The target is a DUF4286 domain-containing protein from Sphingobacteriaceae: MLLFNVTVIVEEASAADWLSWMKEVHIPQLMETESFVSHRLLKIVDSPNEGVSYCVQFIAESEEKHQSFLALHEKQFIADIYAKYPNKLVVFSTLMEFVA

The starting binder is a nanobody (VHH): EVQLVESGGGLVQPGGSLTLSCAASGFTFSTSDMAWYRQAPGKKRELVAGIQKDGYPQYMDSVKGRFTISRDNAKNSVYLQMNSLRAEDTAVYYCATISVSVDDDVEYFTIPFLWGQGTLVTVSS

Predicted structure:
């Protein structure tokens, strides 16, 4: 199984709007592609940094579904986050495989 | 062992320019996202710019149009070109990488930021 992790560090003033849009619009749109079987949205607590840090994690059951996502959706999903909130956040992504 | 070493800081006049460098080792640089943060005395650390593993740059409002982030995967290095410097840019600048911890069952992924020692930039008349 693979995990697609998206980290967003967003300025405090935009965080509530970004969170609402992610939960109600952007994450559902990604789940509709059927590339992932589950997701979770986490807030990083006790950060010494200015801004609010979140991660959203998507779990893919098969490599075939993951490869379809890379070919069709990943770059646009990430780019749309920044384009919706330009200069108000930074977006990173990490692909991982479960080892245990 | 992961190491991030910043360099290129110094004293500069307002309106001047500096280039910061970050040399990375101990991890797969070409598949890692990188960022620059800064911390002024008495303030929290502030994100200034990020660069994705594919080279896509992202800037916060405070530096957009003045700073340029770039990376060189052959040299395992990240750069921050700072132009039109202002007194409020005075800070210690930190290079950072993002890593994710995975835990099983009902646990959460965490993203620890790993930091270098920093390089001081002073913008003063």
């Amino acid at each position: 199984m693979l995990l697609f992790n998206v980290t967003v560090i967003v300025e405090e003033a935009s965080a509530a709007d970004w969170l609402s849009w992610m939960k109600e619009v952007h994450i559902p749109q990604l789940m509709e592609t059927e590339s992932f079987v589950s997701h979770r949205l986490l807030k990083i607590v006790d950060s010494p940094n200015e801004g609010v840090s979140y991660c959203v994690q998507f779990i893919a059951e098969s490599e075939e579904k993951h490869q379809s996502f890379l070919a069709l959706h990943e770059k646009q999903f990430i780019a749309d986050i920044y384009a919706k909130y330009p200069n108000k956040l930074v977006v990173f992504s990490t692909l991982m495989e479960f080892v245990a | 062992e992961v190491q991030l070493v910043e360099s290129g800081g110094g004293l500069v006049q307002p309106g001047g320019s500096l280039t910061l460098s970050c040399a990375a080792s101990g991890f797969t640089f070409s598949t890692s996202d990188m960022a620059w943060y800064r911390q002024a005395p008495g303030k929290k650390r502030e994100l200034v710019a990020g660069i994705q593993k594919d080279g896509y740059p992202q800037y916060m409002d405070s530096v957009k149009g003045r700073f340029t982030i770039s990376r060189d995967n052959a040299k395992n290095s990240v750069y921050l070109q700072m132009n039109s410097l202002r007194a409020e840019d005075t800070a210690v600048y930190y290079c950072a990488t993002i890593s994710v911890s995975v835990d099983d069952d009902v646990e959460y992924f965490t993203i620890p930021f790993l930091w270098g020692q920093g390089t001081l930039v002073t913008v003063s008349s």

Numbering runs sequentially along each chain and follows no antibody scheme. The structures here are modeled, so every contact and every effect on binding is a prediction, not a measurement.

The site consists mostly of target strands, with neighboring loops and a helix. Binder CDR1 residues D33 and A35 rest against target F92. CDR2 meets target Y82 on the helix and forms hydrogen bonds along target N87 to S93. CDR3 covers a largely hydrophobic surface that includes target I9, I44, M96 and F98. The binder framework takes part too, reaching target N49, E50 and K88. This design is the current lead until a variant improves on it, and all substitutions are in the binder.

We begin with I51→V/Y56→K/D104→N. Binder I51 has no stable target contact, Y56 lies against target Y82, and D104 grazes target A100. The combination is predicted to be neutral and is not kept. K56 lets go of target Y82, while binder Q52 meets that ring and N104 settles against target A100. Binder Q58 and I111 also shed contacts, so gains and losses may cancel.

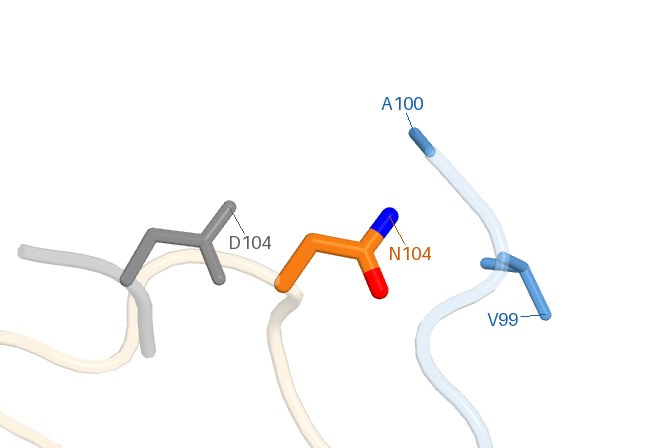
D104→N near target V99 and A100, with the old binder laid onto the new pose, the old side chain gray, the new one orange and target residues blue. Here and below, any dashes link polar atoms that lie close in one sampled model; a bond that most other predictions lack is treated as absent in the text.

I51→W changes a CDR2 residue that has no lasting partner on the target. Predicted affinity decreases. The variant cannot be placed reliably on the target, so contacts offer no explanation. Tryptophan may be too bulky for a spot that tolerates valine.

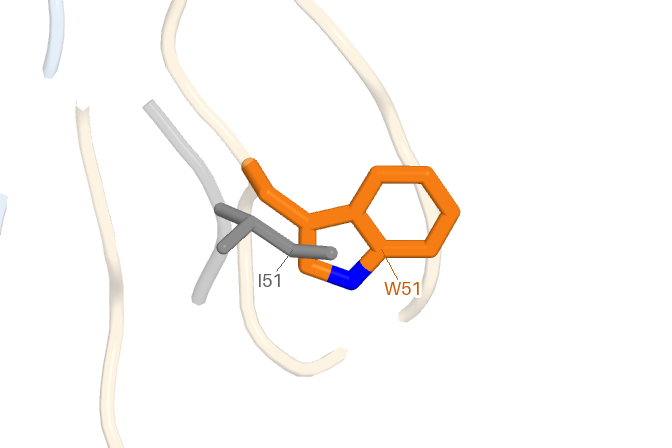
I51→W, with no target residue close enough to be drawn.

In Y59→S, the original tyrosine uses its backbone to hydrogen-bond with target Y82 and N87. The substitution is predicted to be helpful, and this variant becomes the current lead. S59 keeps the bond to target N87, binder Q52 now touches target Y82, and Q58 leaves target V90. A backbone bond needs no aromatic ring, and the smaller side chain may let CDR2 settle more comfortably.

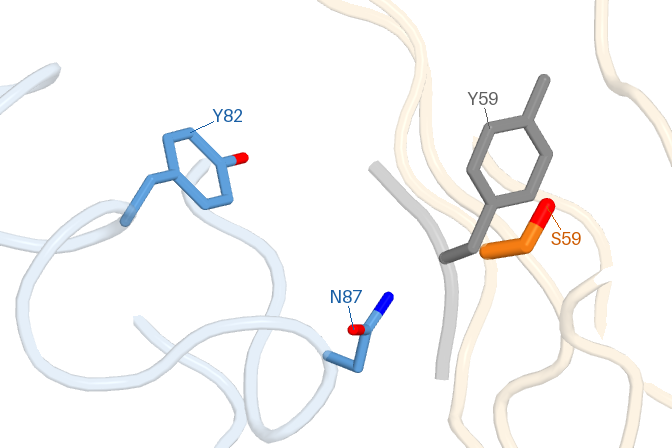
Y59→S beside target Y82 and N87.

Now consider D33→W/G50→Y. Binder D33 touches target F92 and hydrogen-bonds to the backbone of target S93, while G50 just brushes target V90. The pair is predicted to be strongly deleterious. No dependable model of the complex emerges. Two large rings probably crowd the target strand, although their effects cannot be separated.

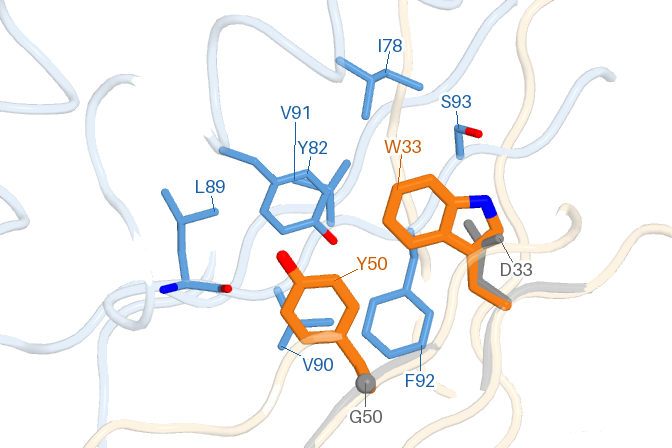
D33→W/G50→Y laid onto the earlier design's pose, near target Y82, V90, F92 and S93.

D33→F/E107→Y replaces the same aspartate beside target F92 and S93, along with a glutamate that has no regular contact in the current lead. This is predicted to weaken binding. The binder's placement is again uncertain. Phenylalanine has no side-chain group for the hydrogen bond, a plausible cost, but Y107 may contribute.

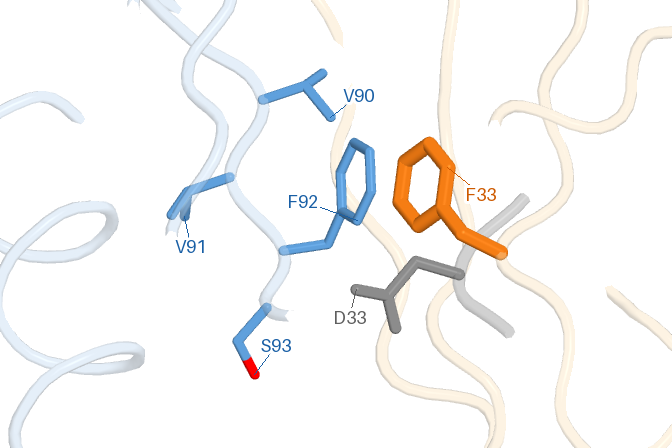
D33→F beside target V90, V91, F92 and S93.

D33→L/K53→R alters two partners of target S93: both bond to its backbone, and binder K53 also bonds to its side chain. Predicted affinity decreases sharply. There is no trustworthy pose to inspect. Still, all three variants with a hydrophobic residue at position 33 fare poorly, which suggests a need for a small polar group, though none changes that position alone.

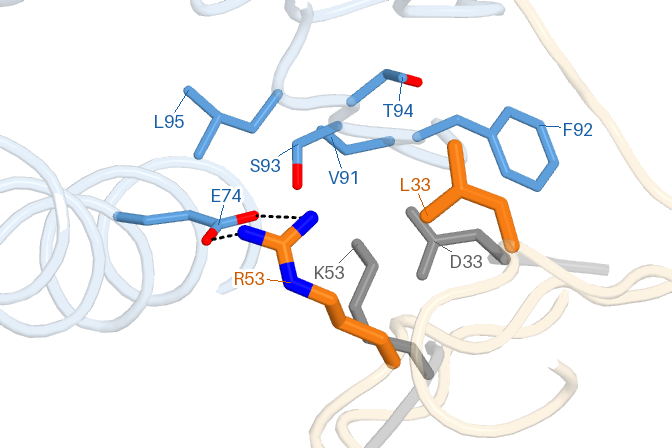
D33→L/K53→R near target E74, F92, S93 and T94.

Take Q52→D/K53→R/F113→H. Binder Q52 leans on target Y82, K53 bonds to target S93, and F113 covers target I9 and F92. The set is predicted to be harmful. The binder shifts, D52 and H113 hold no stable contacts, and R53 retains only the bond to the target backbone. New contacts with target N49 and I44 apparently fail to compensate, and the blame may be shared.

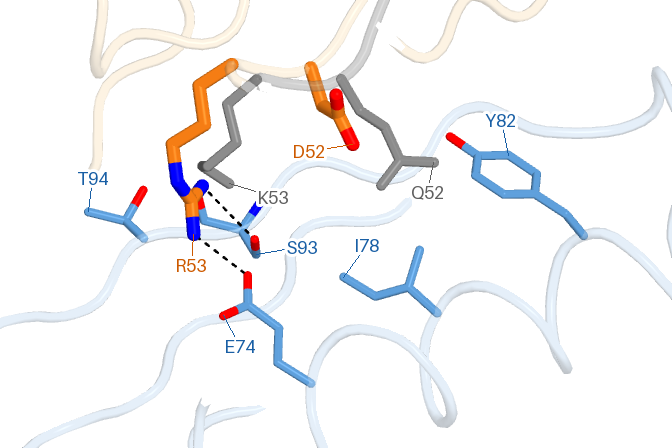
Q52→D/K53→R near target E74, I78, Y82 and S93.

G50→P/Y108→A/F109→M involves three light contacts: binder G50 with target V90, Y108 with target R40, and F109 with target R40 and Q57. It is predicted to weaken binding greatly. With no reliable complex, the cause stays open. Proline could distort the backbone at position 50, or the lost aromatic rings could be supporting the shape of CDR3.

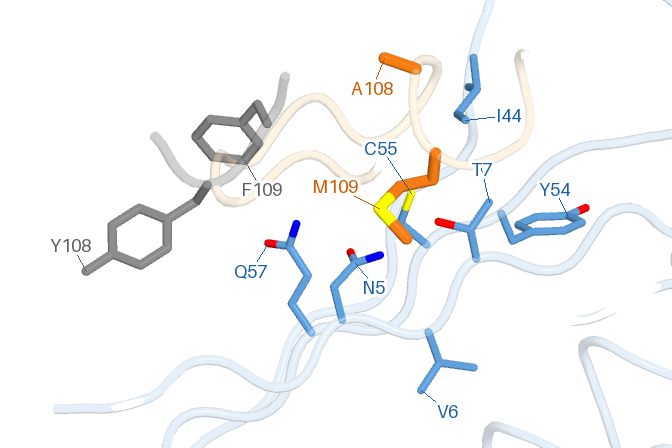
Y108→A/F109→M laid onto the earlier design's pose, near target T7, I44, C55 and Q57.

In Q58→N/S101→T/T110→S, binder Q58 rests on target Y82, while the two CDR3 residues have no consistent target partner. Predicted affinity increases, and all three substitutions enter the current lead. N58 stays on target Y82 and adds a hydrogen bond to the backbone of target L89. Elsewhere, binder V100 reaches target N5 and D104 reaches target A100. The shorter amide seems well placed for the strand, but the CDR3 changes may also help.

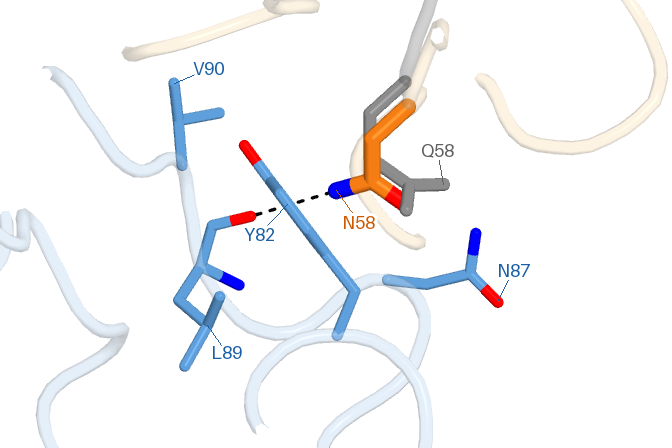
Q58→N among target Y82, N87, L89 and V90.

E107→D shortens an acidic side chain that does not regularly touch the target. The change is predicted to be harmless, but brings no gain and is left out. D107 is equally unengaged, which probably explains the result. Binder K44 gains target E50 as F113 loses target F92.

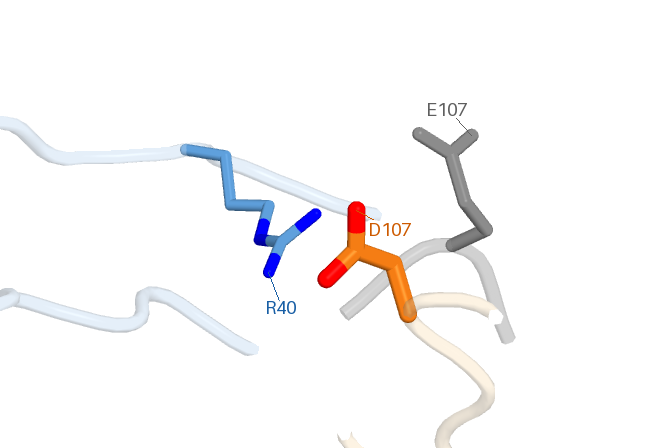
E107→D near target R40.

K53→G/V102→L/E107→D combines that substitution with changes to binder K53, bonded to target S93, and V102, which touches target L3 and M96. This variant is predicted to be deleterious. G53 loses hold of the target and L102 keeps only target M96. Binder V100 leaves target N5, although Y108 gains target F98. Losing the lysine's hydrogen bonds is a likely cause.

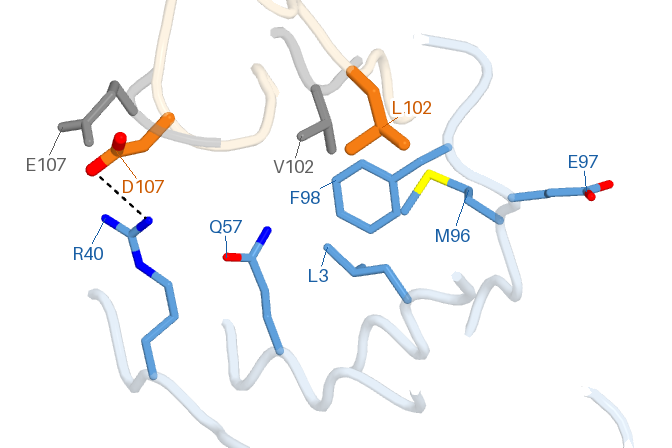
V102→L/E107→D near target L3, R40, M96 and F98.

With S99→T/V106→G, binder S99 starts without a stable contact, while V106 lies against target R40 and F98 and bonds to that arginine through its own backbone. The pair is predicted to strengthen binding and joins the current lead. G106 preserves the hydrogen bond without the packing. Binder N58 gains a bond to the backbone of target N87 and K44 meets target E50, while F113 leaves target F92. Glycine may ease a turn in the loop, or threonine may steady its base.

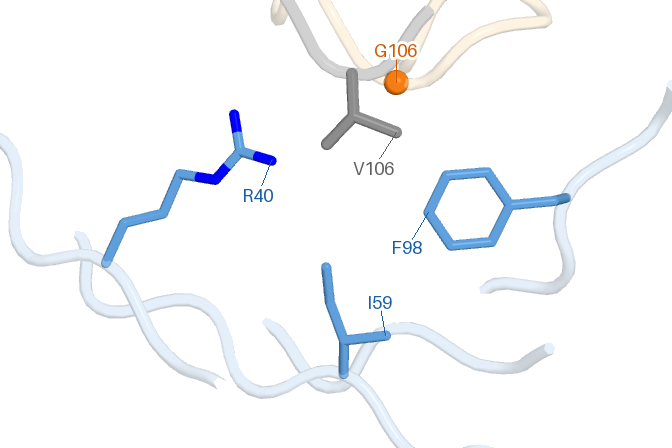
V106→G near target R40, I59 and F98.

D104→M replaces an aspartate that rests against target A100. Predicted affinity is essentially unchanged, and the current lead stands. Methionine makes the same contact, while binder I111 loses target I44. This end of the target chain seems indifferent to the charge at binder position 104.

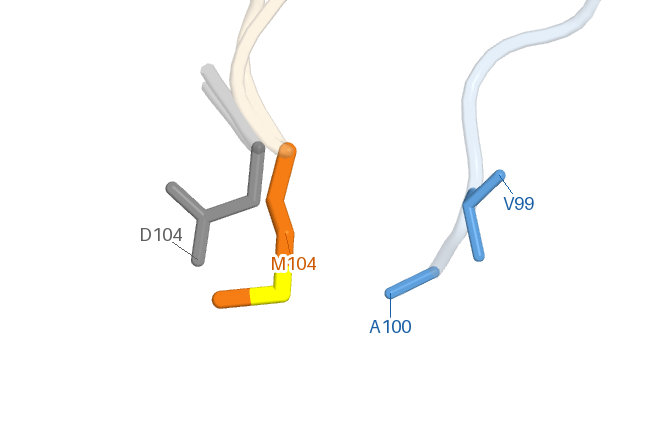
D104→M beside target V99 and A100.

In V102→L/E107→D/P112→E, binder V102 now touches only target M96, and neither E107 nor P112 has a lasting partner. The set is predicted to be beneficial and is carried into the current lead. L102 spans target L3, M96 and F98, D107 grazes target R40, and E112 has no stable contact. Leucine plausibly fills the hydrophobic patch better, though E112 could act through loop shape. The same L102 and D107 appear in the unfavorable K53→G variant, which adds to the suspicion against removing that lysine.

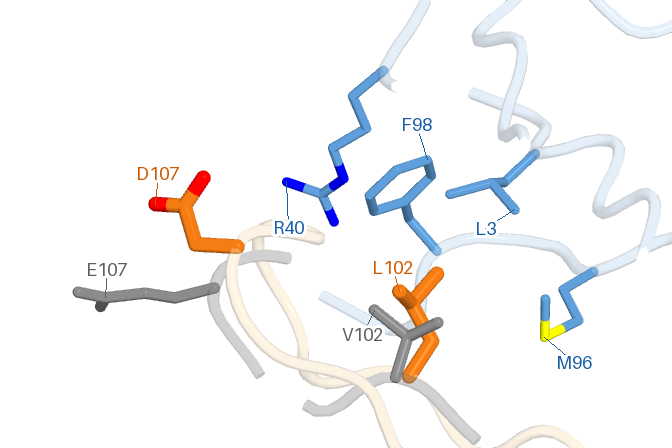
V102→L/E107→D with target L3, R40, M96 and F98.

Consider D54→Y/V100→I/D105→L. Binder D54 forms a salt bridge with target K75, V100 sits on target N5 and M96, and D105 skims target F98. Together the substitutions are predicted to weaken binding. I100 and L105 keep the same partners, but Y54 merely lies against target K75, and binder Y56 loses target Y82. The missing charge pair is a reasonable suspect, though it is not tested alone.

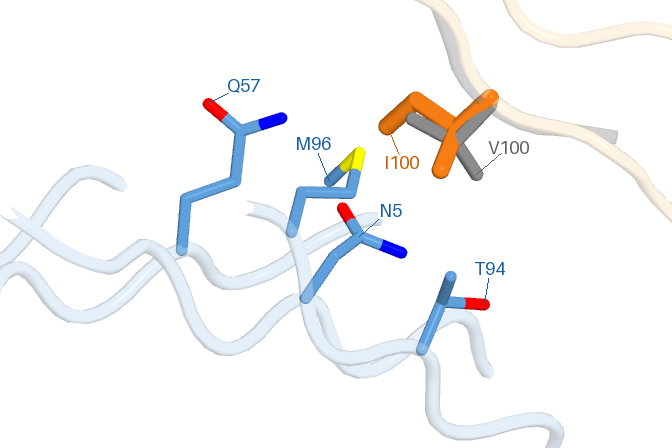
V100→I among target N5, Q57, T94 and M96.

G50→L adds a side chain where glycine only just reaches target V90. It is predicted to be harmful. L50 contacts target V90 and F92, but binder L47 loses target I9, and both Q52 and Y56 lose target Y82. Leucine probably acts as a wedge, in keeping with the tyrosine and proline variants here. Notice that a residue can gain contacts at its neighbors' expense.

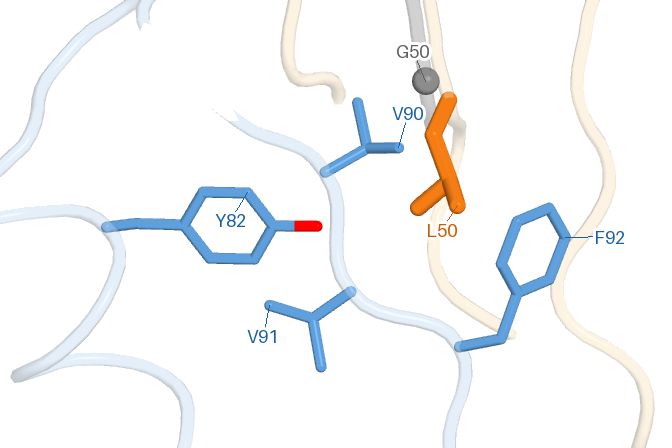
G50→L near target Y82, V90, V91 and F92.

F113→K exchanges a ring resting on target I9 for a charged chain. Predicted affinity decreases. K113 only brushes target S47, N49 and S53. Binder I98 loses target T7 and K44 loses its bond to target S47, although E46 meets target E50. As the histidine variant also suggests, target I9 seems to need a nonpolar partner.

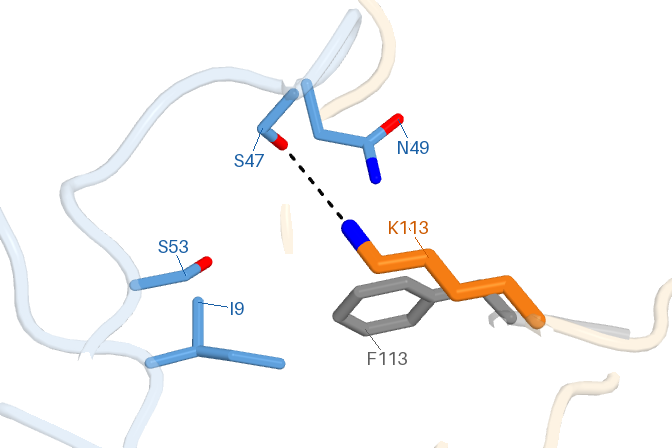
F113→K near target I9, S47, N49 and S53.

Q52→F changes the glutamine lying against target Y82. The substitution is predicted to be deleterious. F52 contacts target I78 and S93 instead, and binder A35 comes off target F92 while V100 gains target T94. Both aspartate and phenylalanine give up target Y82, so glutamine's length and flexibility may suit this spot.

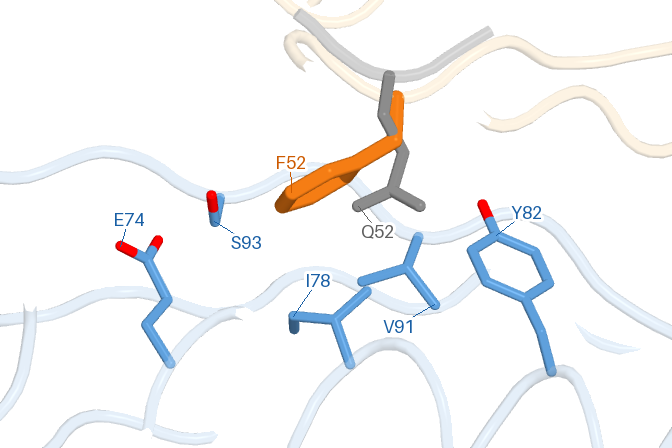
Q52→F near target I78, Y82 and S93.

L102→M replaces the leucine spanning target L3, M96 and F98. It is predicted to be neutral, and leucine stays. M102 retains target L3 and F98 but loses target M96, suggesting that another hydrophobic chain of similar size covers enough of the patch.

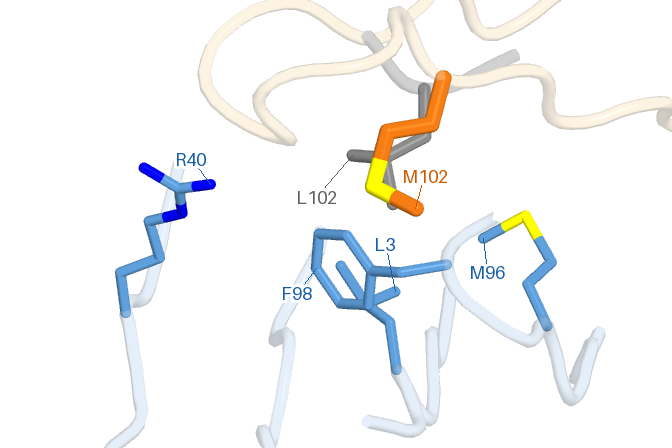
L102→M near target L3, R40, M96 and F98.

The best design overall therefore carries Q58→N/Y59→S/S99→T/S101→T/V102→L/V106→G/E107→D/T110→S/P112→E. It is predicted to bind far better than the starting nanobody, and its interface is modeled with confidence.

Its sequence is: EVQLVESGGGLVQPGGSLTLSCAASGFTFSTSDMAWYRQAPGKKRELVAGIQKDGYPNSMDSVKGRFTISRDNAKNSVYLQMNSLRAEDTAVYYCATITVTLDDDGDYFSIEFLWGQGTLVTVSS

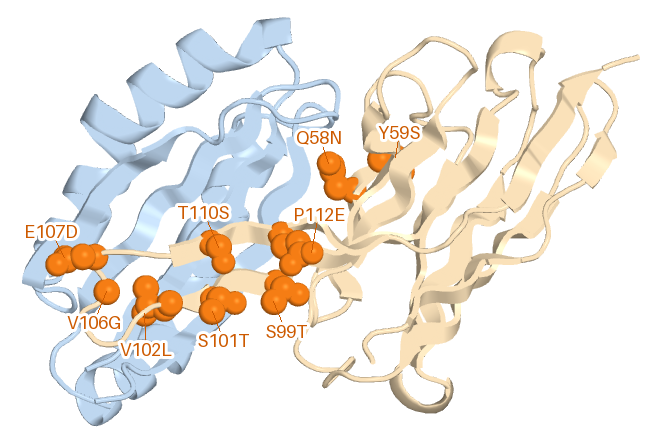
The whole final complex, with the target pale blue, the binder pale orange and the side chains that differ from the start shown as orange spheres.

What does this target want from a binder? Along target N87 to S93, the predictions favor polar partners: binder D33 and K53 bonding to target S93, N58 bonding to the backbone of target L89, and the backbones of S59 and D61 meeting target N87. Serine in place of tyrosine at binder position 59 is the only gain traced to a single substitution. Acidic binder residues D54 and D61 pair with target K75 and K88, while binder Q52, Y56 and N58 gather around target Y82.

Across the hydrophobic surface, the predictions favor nonpolar CDR3 side chains: leucine or methionine at position 102 against target L3 and F98, and phenylalanine at 113 against target I9. Binder I98, V100, F109 and I111 complete that cover, and the framework holds the target loop around N49. Binder positions 104 and 107 appear more forgiving.

The predictions argue against replacing binder G50, putting tryptophan at 51, exchanging Q52 for an acid or a ring, or placing a polar residue at 113. With less certainty, because those substitutions come in groups, they also disfavor a hydrophobic residue at 33 and the loss of K53 or D54.